# Antibody Fv variants against Phage Tail Protein X

The target is Phage Tail Protein X from Pseudovibrio.

Target sequence (residues cited without a prefix): MSTKITVTGEGITLDLLLVRVHGWKGQDLITEALSLNPGIAAEGALLTAGREVLIPDMPSETTTTPEPTIDLFG

Starting Fv (heavy chain H: and light chain L:, each numbered sequentially): VH: QVQLVQSGAEVRKPGASVKVSCKASGDSFSKHMYSWVRQAPGQGLEWMGSIGLSYRYIAYAQKFQGRVTITADESTSTAYMELSSLRSEDTAIYYCARGGDDSPAASSWGKGTLVTVSS VL: DIQMTQSPSTLSASIGDRVTITCRASEGIFNLLAWYQQKPGKAPKLLIYKASNLESGAPSRFSGSGSGTDFTLTISSLQPDDFATYYCQQDLSDPETFGGGTKLEIK

Structure prediction before any mutation:
């Protein structure tokens, strides 16, 4: 899943956007962000105002299941 | 919970410079964004600039461009803000603040450093 | 620069009231908005990040809503400890501007 953000202002790089959306851990998403936005690397380091950018979700940090009990007998 | 310990109060004459320090406790100093925010007496909060070492980010509000320098020393986990060509309207409390794990919003704040500029 | 307009600048309310403070951005900022509480003589304290996420340790009577340009901070039942000034701040682009503040006075 991803979130679409339109770049506003100047001096904005892809990794800065990732940090603004996800905090410092967003730096870990740069490779996935590049694959979600074909051609973005060729546009240069600074993103143009008005550019729409797909920001990947953080990998699952939310657990919806209880902590599993380890069953050693299968 | 990071603690941010700022240097003590300063008194300066107009035209001088001041450098305020902000020592962070805890891990991952270079990964977090550190911001400087000031507040003149009776006024609101004013963002001055931010630094994020691991993503090579330094930014300043245009109002302070040319007068402010924000640096950081990873070996001592200390951020610095230096403001030059001081004027009486620079009298304010200067806060350092650190972004959180899930957002750049400042989850931790120093207690502030009062800088008084008197003619 | 993205301008952040808070209203009202001063608000008087009684203990137990539901209080709403608004913040408007001059350009769309998605949900990249934070709310801070500041008491006299103290550093600001983060209450809400990314428009609606309650900061750990903040009282559950605080909530935030909005996206794009219009945002609200709500206190569901005002307590004496809530007497403070409240600031919004956008986190999308430099400069990361603050709103002008809302001083909440308890009657």
């Amino acid at each position: 899943m991803s979130t679409k953000i339109t770049v506003t202002g100047e001096g904005i790089t892809l990794d800065l956007l990732l940090v603004r959306v996800h905090g410092w851990k967003g730096q870990d998403l740069i490779t996935e962000a590049l694959s979600l936005n074909p051609g973005i690397a060729a546009e240069g380091a600074l993103l143009t105002a008005g550019r729409e950018v797909l920001i990947p979700d953080m990998p699952s940090e939310t657990t919806t299941t209880p902590e599993p009990t380890i069953d050693l007998f299968g | 919970q990071v603690q941010l310990v700022q240097s003590g109060a300063e008194v300066r004459k107009p035209g001088a410079s001041v450098k305020v320090s902000c020592k962070a406790s805890g891990d991952s100093f270079s990964k977090h964004m550190y911001s400087w925010v000031r507040q003149a007496p009776g006024q609101g909060l004013e963002w001055m600039g931010s630094i994020g070492l691991s993503y090579r980010y330094i930014a300043y509000a245009q109002k302070f461009q040319g007068r402010v320098t924000i640096t950081a020393d990873e070996s001592t986990s200390t951020a610095y803000m230096e403001l030059s060509s001081l004027r009486s309207e620079d009298t304010a409390i200067y806060y350092c603040a650190r972004g959180g794990d899930d957002s750049p919003a400042a989850s931790s704040w120093g207690k502030g450093t009062l800088v008084t500029v008197s003619s | 620069d993205i301008q952040m307009t808070q209203s009202p600048s001063t608000l008087s309310a009684s203990i137990g009231d539901r209080v709403t403070i608004t913040c408007r951005a001059s350009e769309g900022i998605f949900n990249l908005l934070a709310w801070y509480q500041q008491k006299p003589g103290k550093a600001p304290k983060l209450l809400i990040y990314k428009a609606s996420n309650l900061e750990s340790g903040a009282p559950s009577r605080f909530s935030g809503s909005g996206s794009g340009t219009d945002f609200t901070l709500t206190i569901s039942s005002l307590q004496p400890d809530d007497f403070a000034t409240y600031y919004c701040q956008q986190d999308l682009s430099d400069p990361e501007t603050f709103g002008g503040g809302t001083k909440l006075e308890i009657k």

All structures and effects described here are predicted, and none comes from measurement.

## Step 1: CDR-H2, CDR-L1 and CDR-L3

By the model's reckoning, H:S54A/L:L32A/L:D91F is a weaker binder than the starting design, which stays the incumbent. In the original, H:Ser54 hydrogen-bonds to Gln27, L:Leu32 rests against Arg20 and Val21, and L:Asp91 grazes Arg20. The alanines remove a hydroxyl and a hydrophobic surface, but the variant cannot be placed reliably on the target, so the cause is uncertain.

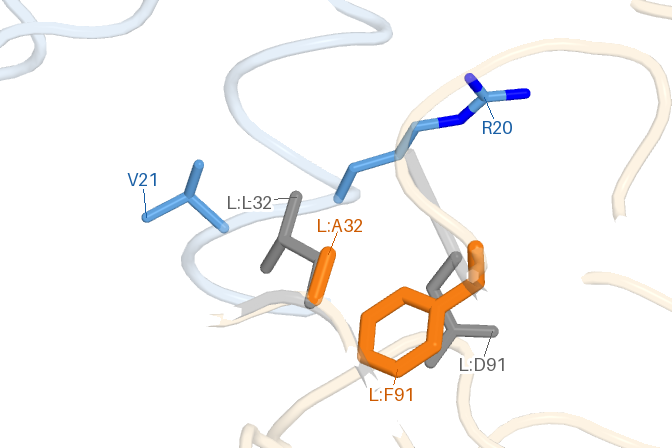
Close-up of L:L32A/L:D91F near Arg20 and Val21, with old side chains gray, new ones orange and target residues blue. In every panel, a dashed line is a polar contact in that particular model; the text follows the consensus of the predictions, so the two can differ.

## Step 2: CDR-H3 and CDR-L3

If H:D101H/L:E96L is made, binding is likely to be poorer. H:Asp101 hydrogen-bonds to Trp24, and L:Glu96 lies at the edge of Arg20. Losing these carboxylates may cost polar complementarity, although no dependable complex emerges to show it.

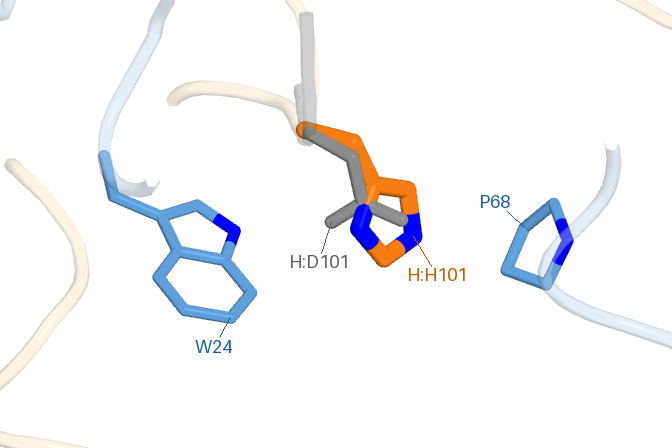
Close-up of H:D101H with Trp24 and Pro68.

## Step 3: CDR-H3, CDR-L1 and CDR-L3

With H:D101E/L:F30Y/L:S93A, the Fv is expected to bind better, and this variant becomes the incumbent. Where H:Asp101 bonded only to Trp24, the longer glutamate lies along Trp24 and Lys25, and its backbone hydrogen-bonds to theirs. The backbone of H:Gly100 also pairs with that of Trp24.

L:Tyr30 keeps the phenylalanine's contact with Ile5, gives up Thr3 and gains a hydrogen bond to the backbone of Thr6, in a target strand. Position L:93 remains peripheral, and H:Tyr57 loses its bond to Arg20. The new backbone bonds plausibly explain the gain, but no swap is tested alone.

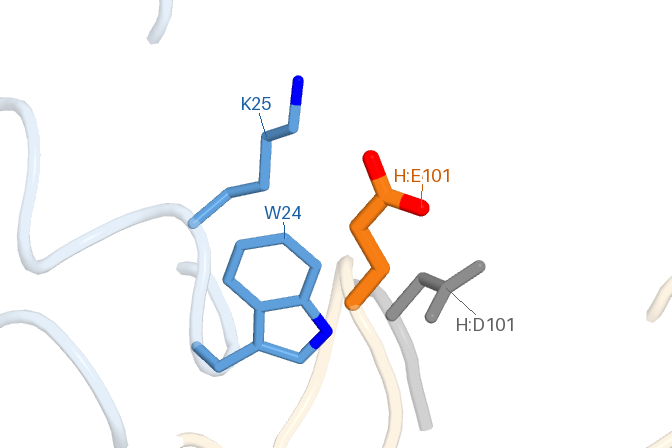
Close-up of H:D101E with Trp24 and Lys25.

## Step 4: CDR-H2

Applied to the incumbent, H:S54I/H:Y55N is predicted to disfavor binding strongly. Isoleucine touches Gln27 but cannot reproduce the serine's hydrogen bond. H:Tyr55 covers the helical residues Asp15, Val19 and Gln27, whereas the small asparagine only skims Thr13, Asp15 and Leu16. H:His32 also loses its bond to Trp24. New contacts from H:Met33 to Leu16 and H:Tyr57 to Arg20 apparently do not compensate.

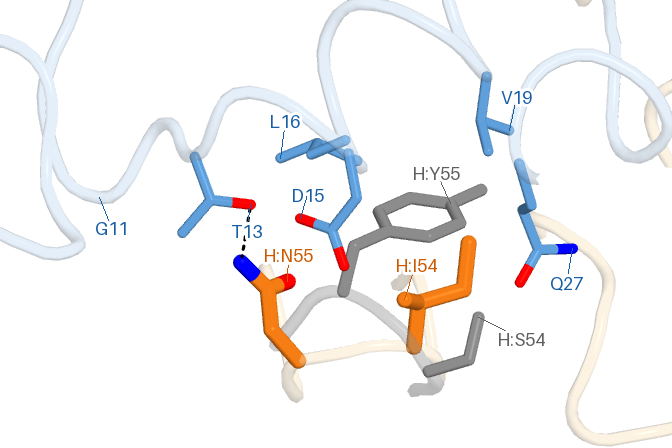
Close-up of H:S54I/H:Y55N with Asp15, Leu16, Val19 and Gln27, the old binder laid onto the new pose.

## Step 5: CDR-H3

The model rates H:E101S/H:D102W a weaker binder than the incumbent. Serine still touches Trp24 and Lys25 but keeps the glutamate's backbone pairing only with Lys25. Tryptophan reaches Lys25 and Met58, where H:Asp102 made little contact, and H:Tyr57 regains its bond to Arg20. The added bulk may be worth less than the lost pairing or negative charge.

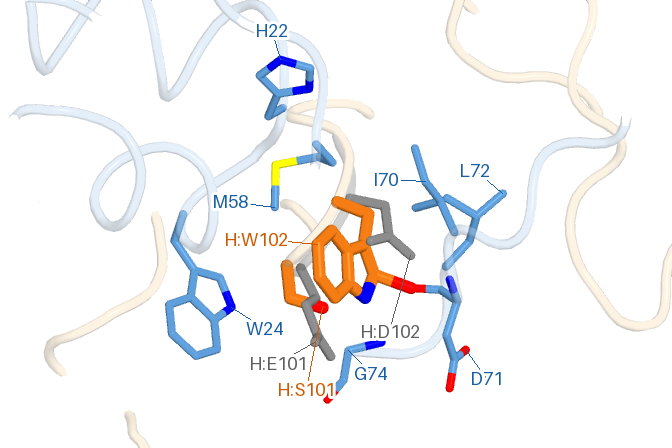
Close-up of H:E101S/H:D102W with His22, Trp24 and Met58.

## Step 6: CDR-H3 and CDR-L3

If H:G100V/L:E96Q is made, binding is likely to be far poorer. H:Gly100 pairs with the Trp24 backbone, while L:Glu96 has no consistent partner. A branched valine could crowd this close approach or distort the loop, but the variant's position on the target is too uncertain to tell.

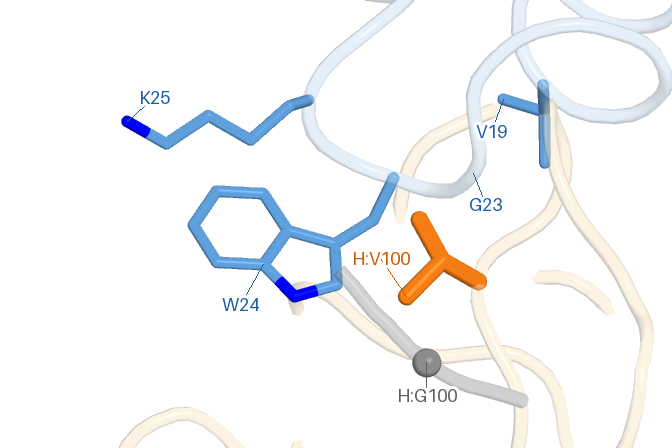
Close-up of H:G100V with Val19, Gly23, Trp24 and Lys25, the variant laid onto the earlier design's pose.

## Step 7: CDR-H1, CDR-H2 and CDR-H3

With H:H32Y/H:S54V/H:E101Q, the Fv is expected to bind much worse. Tyrosine stays against Trp24 without the histidine's hydrogen bond, and valine loses the serine's hold on Gln27. Glutamine preserves the contacts of H:Glu101 but removes a negative charge beside Lys25. These polar losses seem to outweigh new contacts from H:Met33 to Leu16, H:Tyr55 to Gln27 and H:Tyr57 to Gly11.

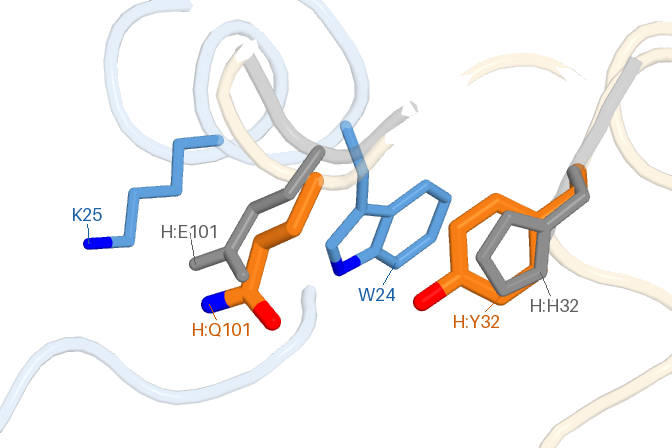
Close-up of H:H32Y/H:E101Q with Trp24 and Lys25, the old binder laid onto the new pose.

## Step 8: CDR-H1, CDR-H3 and CDR-L3

Applied to the incumbent, H:K31N/H:E101Y/L:E96Q strongly disfavors predicted binding. H:Lys31 and H:Glu101 both lie against Trp24, so shortening one and enlarging the other may spoil the fit around the indole ring. L:Glu96 has no stable contact to lose. With no trustworthy model of the complex, this explanation is tentative.

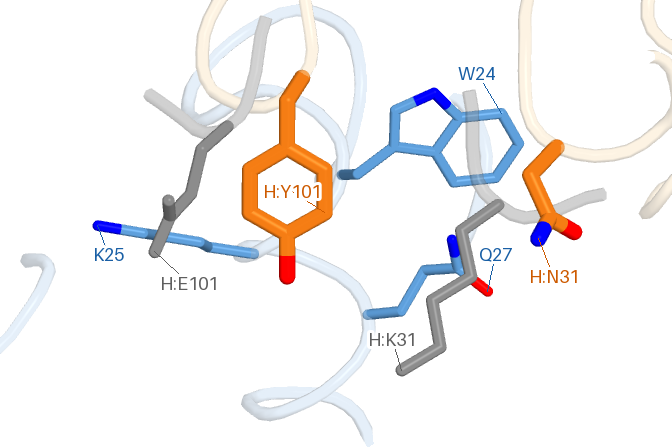
Close-up of H:K31N/H:E101Y with Trp24, Lys25 and Gln27.

## Step 9: CDR-H2 and CDR-L1

By the model's reckoning, H:Y55F/L:E27F is a stronger binder and takes over as the incumbent. H:Phe55 keeps the tyrosine's contacts with Asp15, Val19 and Gln27 and adds Leu16, suggesting that a ring without a hydroxyl suits this partly hydrophobic surface. L:Phe27 meets Thr8 in a target loop, where the glutamate had no lasting contact. Either swap, or both, may supply the gain.

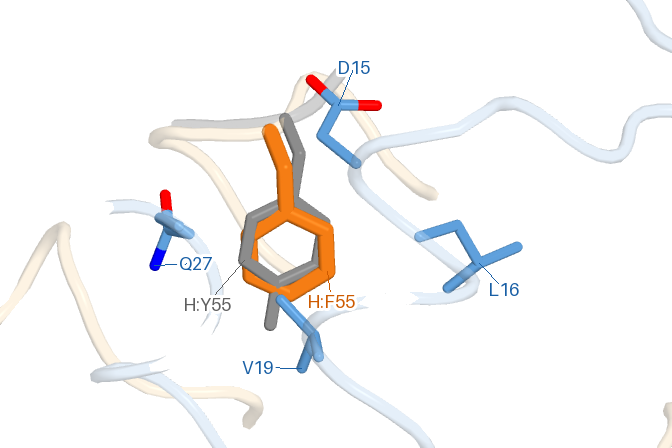
Close-up of H:Y55F with Asp15, Leu16, Val19 and Gln27.

## Step 10: CDR-H1, CDR-H2 and CDR-H3

If H:M33D/H:F55Y/H:S103P is made, binding is likely to be far poorer. H:Met33 borders Leu16 and Val19, which H:Phe55 covers, so these swaps bring a charge and a hydroxyl to a hydrophobic patch. Proline may also constrain the loop where H:Ser103 brushes His22 and Gly23. The variant has no reliable placement against which to check these ideas.

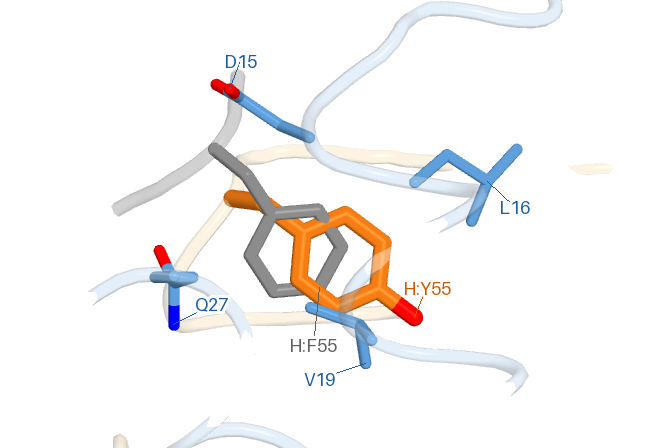
Close-up of H:F55Y with Asp15, Leu16, Val19 and Gln27.

## Step 11: CDR-H2 and CDR-H3

With H:Y57F/H:D102Y, the Fv is expected to bind much worse. In this incumbent, H:Asp102 forms a salt bridge with Lys25, which tyrosine cannot provide. H:Tyr57 leans on Leu16, a contact phenylalanine could in principle keep. The lost charge is a plausible cause, though the variant's binding geometry is unresolved.

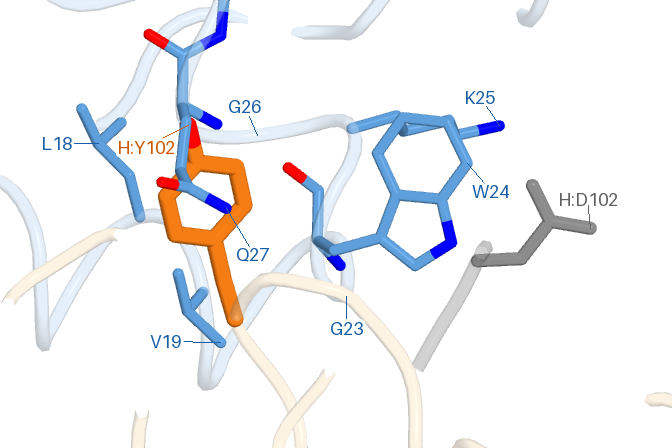
Close-up of H:D102Y with Trp24, Lys25 and Gln27, the variant laid onto the earlier design's pose.

## Step 12: CDR-H3 and CDR-L3

Applied to the incumbent, H:D102A/L:L92A is predicted to disfavor binding strongly. H:Ala102 gives up the Lys25 salt bridge and only grazes Val21, His22 and Gly23, and the Fv shifts on the target. L:Ala92 retains the leucine's backbone bond to Arg20. This again points to the charge at H:102, although the smaller side chain at L:92 may contribute.

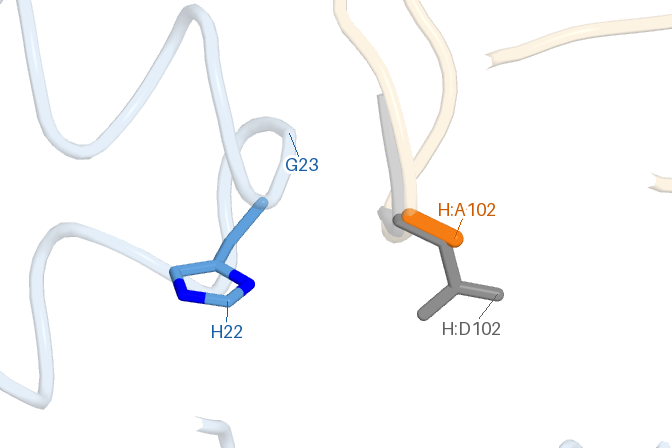
Close-up of H:D102A with His22 and Gly23, the old binder laid onto the new pose.

## Step 13: CDR-H1 and CDR-L3

The model rates H:K31Y/L:D94L a far weaker binder than the incumbent. H:Tyr31 keeps the lysine's contacts with Trp24 and Gln27 and adds a hydrogen bond to Asp28, while L:Leu32 gains contact with Val21. However, L:Leu94 trades the aspartate's salt bridge with Arg20 for contact with Leu16. H:Phe55 loses Leu16, and the bridge from H:Asp102 to Lys25 breaks. The ionic losses probably dominate.

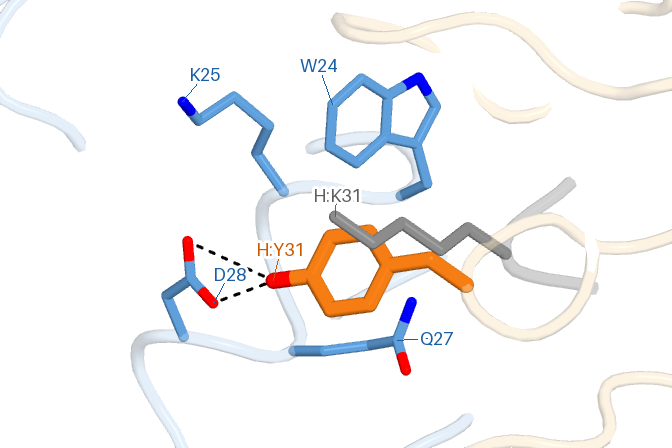
Close-up of H:K31Y with Trp24, Lys25, Gln27 and Asp28.

## Step 14: CDR-L3

If L:D91S/L:D94N is made, binding is likely to be better, and both swaps pass into the incumbent. L:Ser91 makes a backbone hydrogen bond to Arg20, which the aspartate only brushed. L:Asn94 replaces the Arg20 salt bridge with a hydrogen bond and also bonds to the backbone of Glu10 and Gly11. An amide can donate to backbone carbonyls, as a carboxylate cannot, and avoids repelling Glu10.

Elsewhere, H:Met33 settles against Leu16 and Val19, and H:Tyr57 bonds to the Gly11 backbone. This wider network appears to more than repay the lost salt bridge.

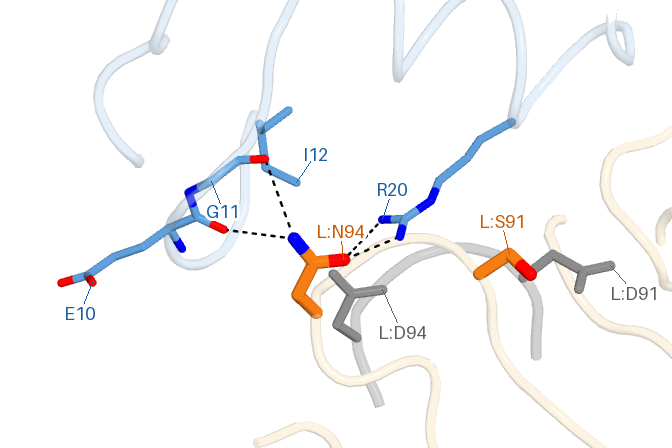
Close-up of L:D91S/L:D94N with Glu10, Gly11, Ile12 and Arg20.

## Step 15: CDR-H2 and CDR-L2

With H:Y57Q/L:K50Q, the Fv is expected to bind worse. H:Tyr57 spans Gly11, Thr13 and Leu16, whereas glutamine touches and hydrogen-bonds to Thr13 alone. L:Gln50 preserves the lysine's bond to the Val21 backbone, so the missing ring is the likelier cause.

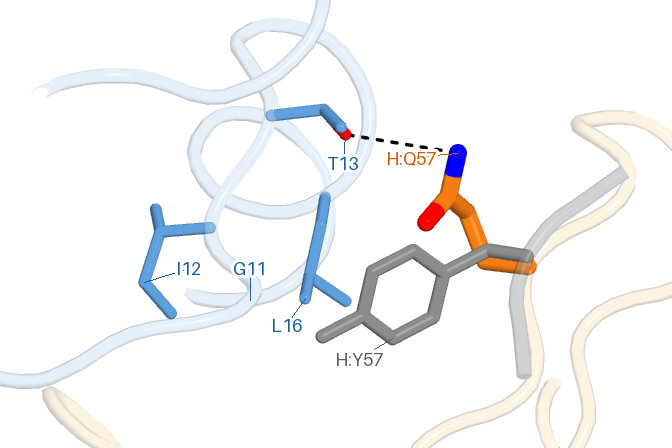
Close-up of H:Y57Q with Gly11, Ile12, Thr13 and Leu16.

## Step 16: CDR-H2 and CDR-H3

Applied to the incumbent, H:S54K/H:F55D/H:D102E strongly disfavors predicted binding. H:Lys54 still bonds to Gln27, now through backbone, and adds a salt bridge with Asp28. H:Asp55 abandons the ring's contacts with Leu16 and Val19 and puts a negative charge beside Asp15. H:Glu102 loses the Lys25 bridge, which H:Glu101 takes up. H:Met33 also releases Leu16, and H:Tyr57 releases Gly11. Repulsion and lost hydrophobic cover plausibly outweigh the new ion pairs.

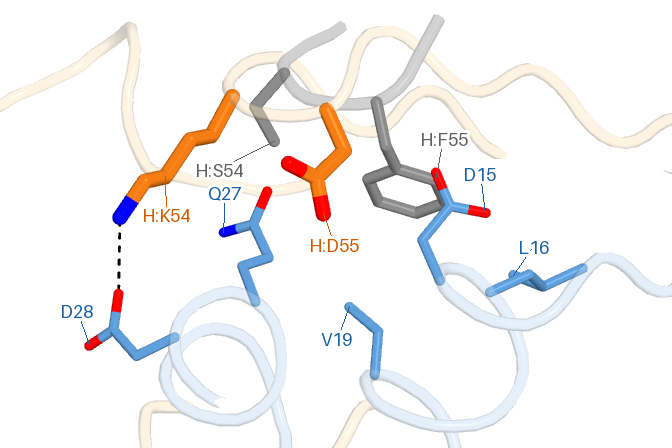
Close-up of H:S54K/H:F55D with Asp15, Leu16, Val19, Gln27 and Asp28.

## Step 17: CDR-H2 and CDR-L3

By the model's reckoning, H:F55Y/L:S91D/L:L92I is a far weaker binder than the incumbent. H:Tyr55 loses Leu16 and L:Ile92 loses Thr8, although both light-chain positions keep their backbone bonds to Arg20. H:Met33 withdraws from Leu16 and Val19, and H:Tyr57 loses its Gly11 bond. These conservative-looking swaps and the restored charge seem together to loosen the fit.

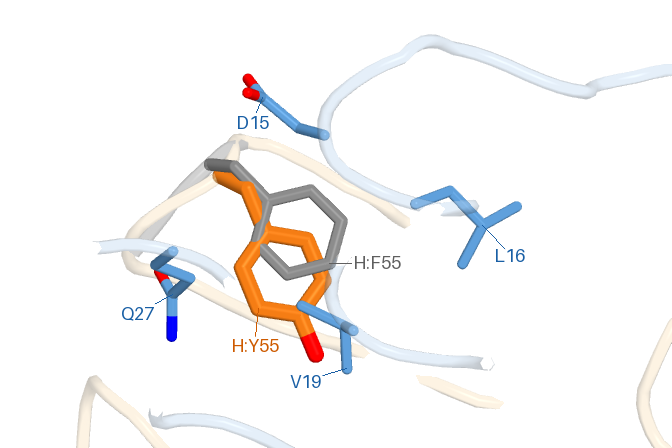
Close-up of H:F55Y with Asp15, Leu16, Val19 and Gln27.

## Step 18: CDR-H2 and CDR-H3

If H:Y57H/H:P104L is made, binding is likely to be poorer. Histidine keeps the tyrosine's contact with Leu16 but not those with Gly11 or Thr13, perhaps because it is shorter. Leucine lies against Arg20 as the proline does, though it may leave the loop more flexible. L:Ile2 gains Thr8 and L:Phe27 gains Thr6, while L:Leu92 loses Thr8 and H:Met33 loses Val19.

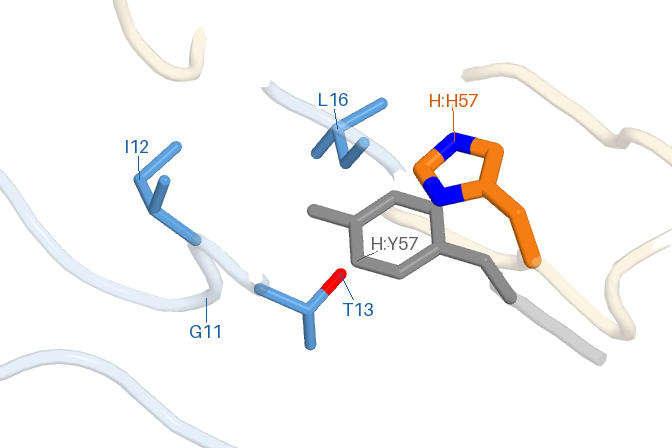
Close-up of H:Y57H with Gly11, Ile12, Thr13 and Leu16.

## Final design

The best design is the incumbent from step 14, carrying H:Y55F/H:D101E/L:E27F/L:F30Y/L:D91S/L:S93A/L:D94N. It is predicted to bind far better than the starting Fv, with moderate confidence in the modelled interface.

Final sequence: VH: QVQLVQSGAEVRKPGASVKVSCKASGDSFSKHMYSWVRQAPGQGLEWMGSIGLSFRYIAYAQKFQGRVTITADESTSTAYMELSSLRSEDTAIYYCARGGEDSPAASSWGKGTLVTVSS VL: DIQMTQSPSTLSASIGDRVTITCRASFGIYNLLAWYQQKPGKAPKLLIYKASNLESGAPSRFSGSGSGTDFTLTISSLQPDDFATYYCQQSLANPETFGGGTKLEIK

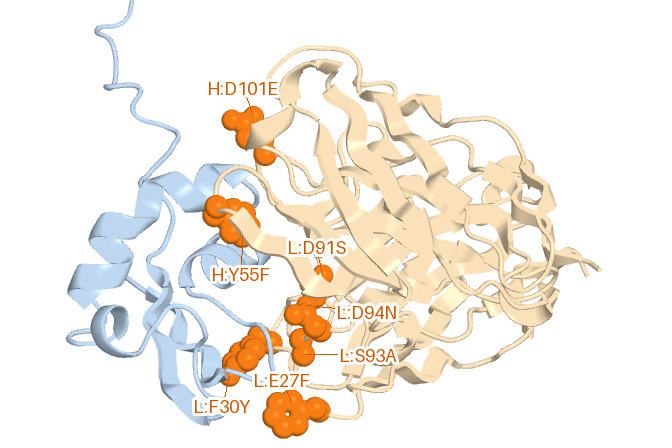
The whole final complex, with the target pale blue, the binder pale orange and side chains that differ from the start as orange spheres.

## What the target wants from a binder

Because the swaps come in groups, preferences at single positions are inferences. Over Leu16 and Val19, the predictions favor hydrophobic cover from H:Phe55 and H:Met33, with H:Tyr57 extending to the Gly11 loop and H:Ser54 bonding to Gln27. At Trp24 and Lys25, they favor backbone pairing through H:Gly100 and H:Glu101, a salt bridge from H:Asp102, and H:Lys31 and H:His32 against the indole.

Around Arg20, the preference is for neutral polar residues at L:91 and L:94, with asparagine at L:94 reaching the Glu10 and Gly11 backbone and L:Glu96 supplying the countercharge. L:Tyr30, L:Phe27 and L:Leu92 cover the stretch from Ile5 to Thr8.

The predictions disfavor small polar or acidic residues at H:55, hydrophobic ones at H:54 or L:94, and smaller replacements for H:Tyr57. They also argue against bulk at H:100 and against removing the acids at H:101 and H:102. Added contacts do not appear to pay when they come at the expense of these interactions.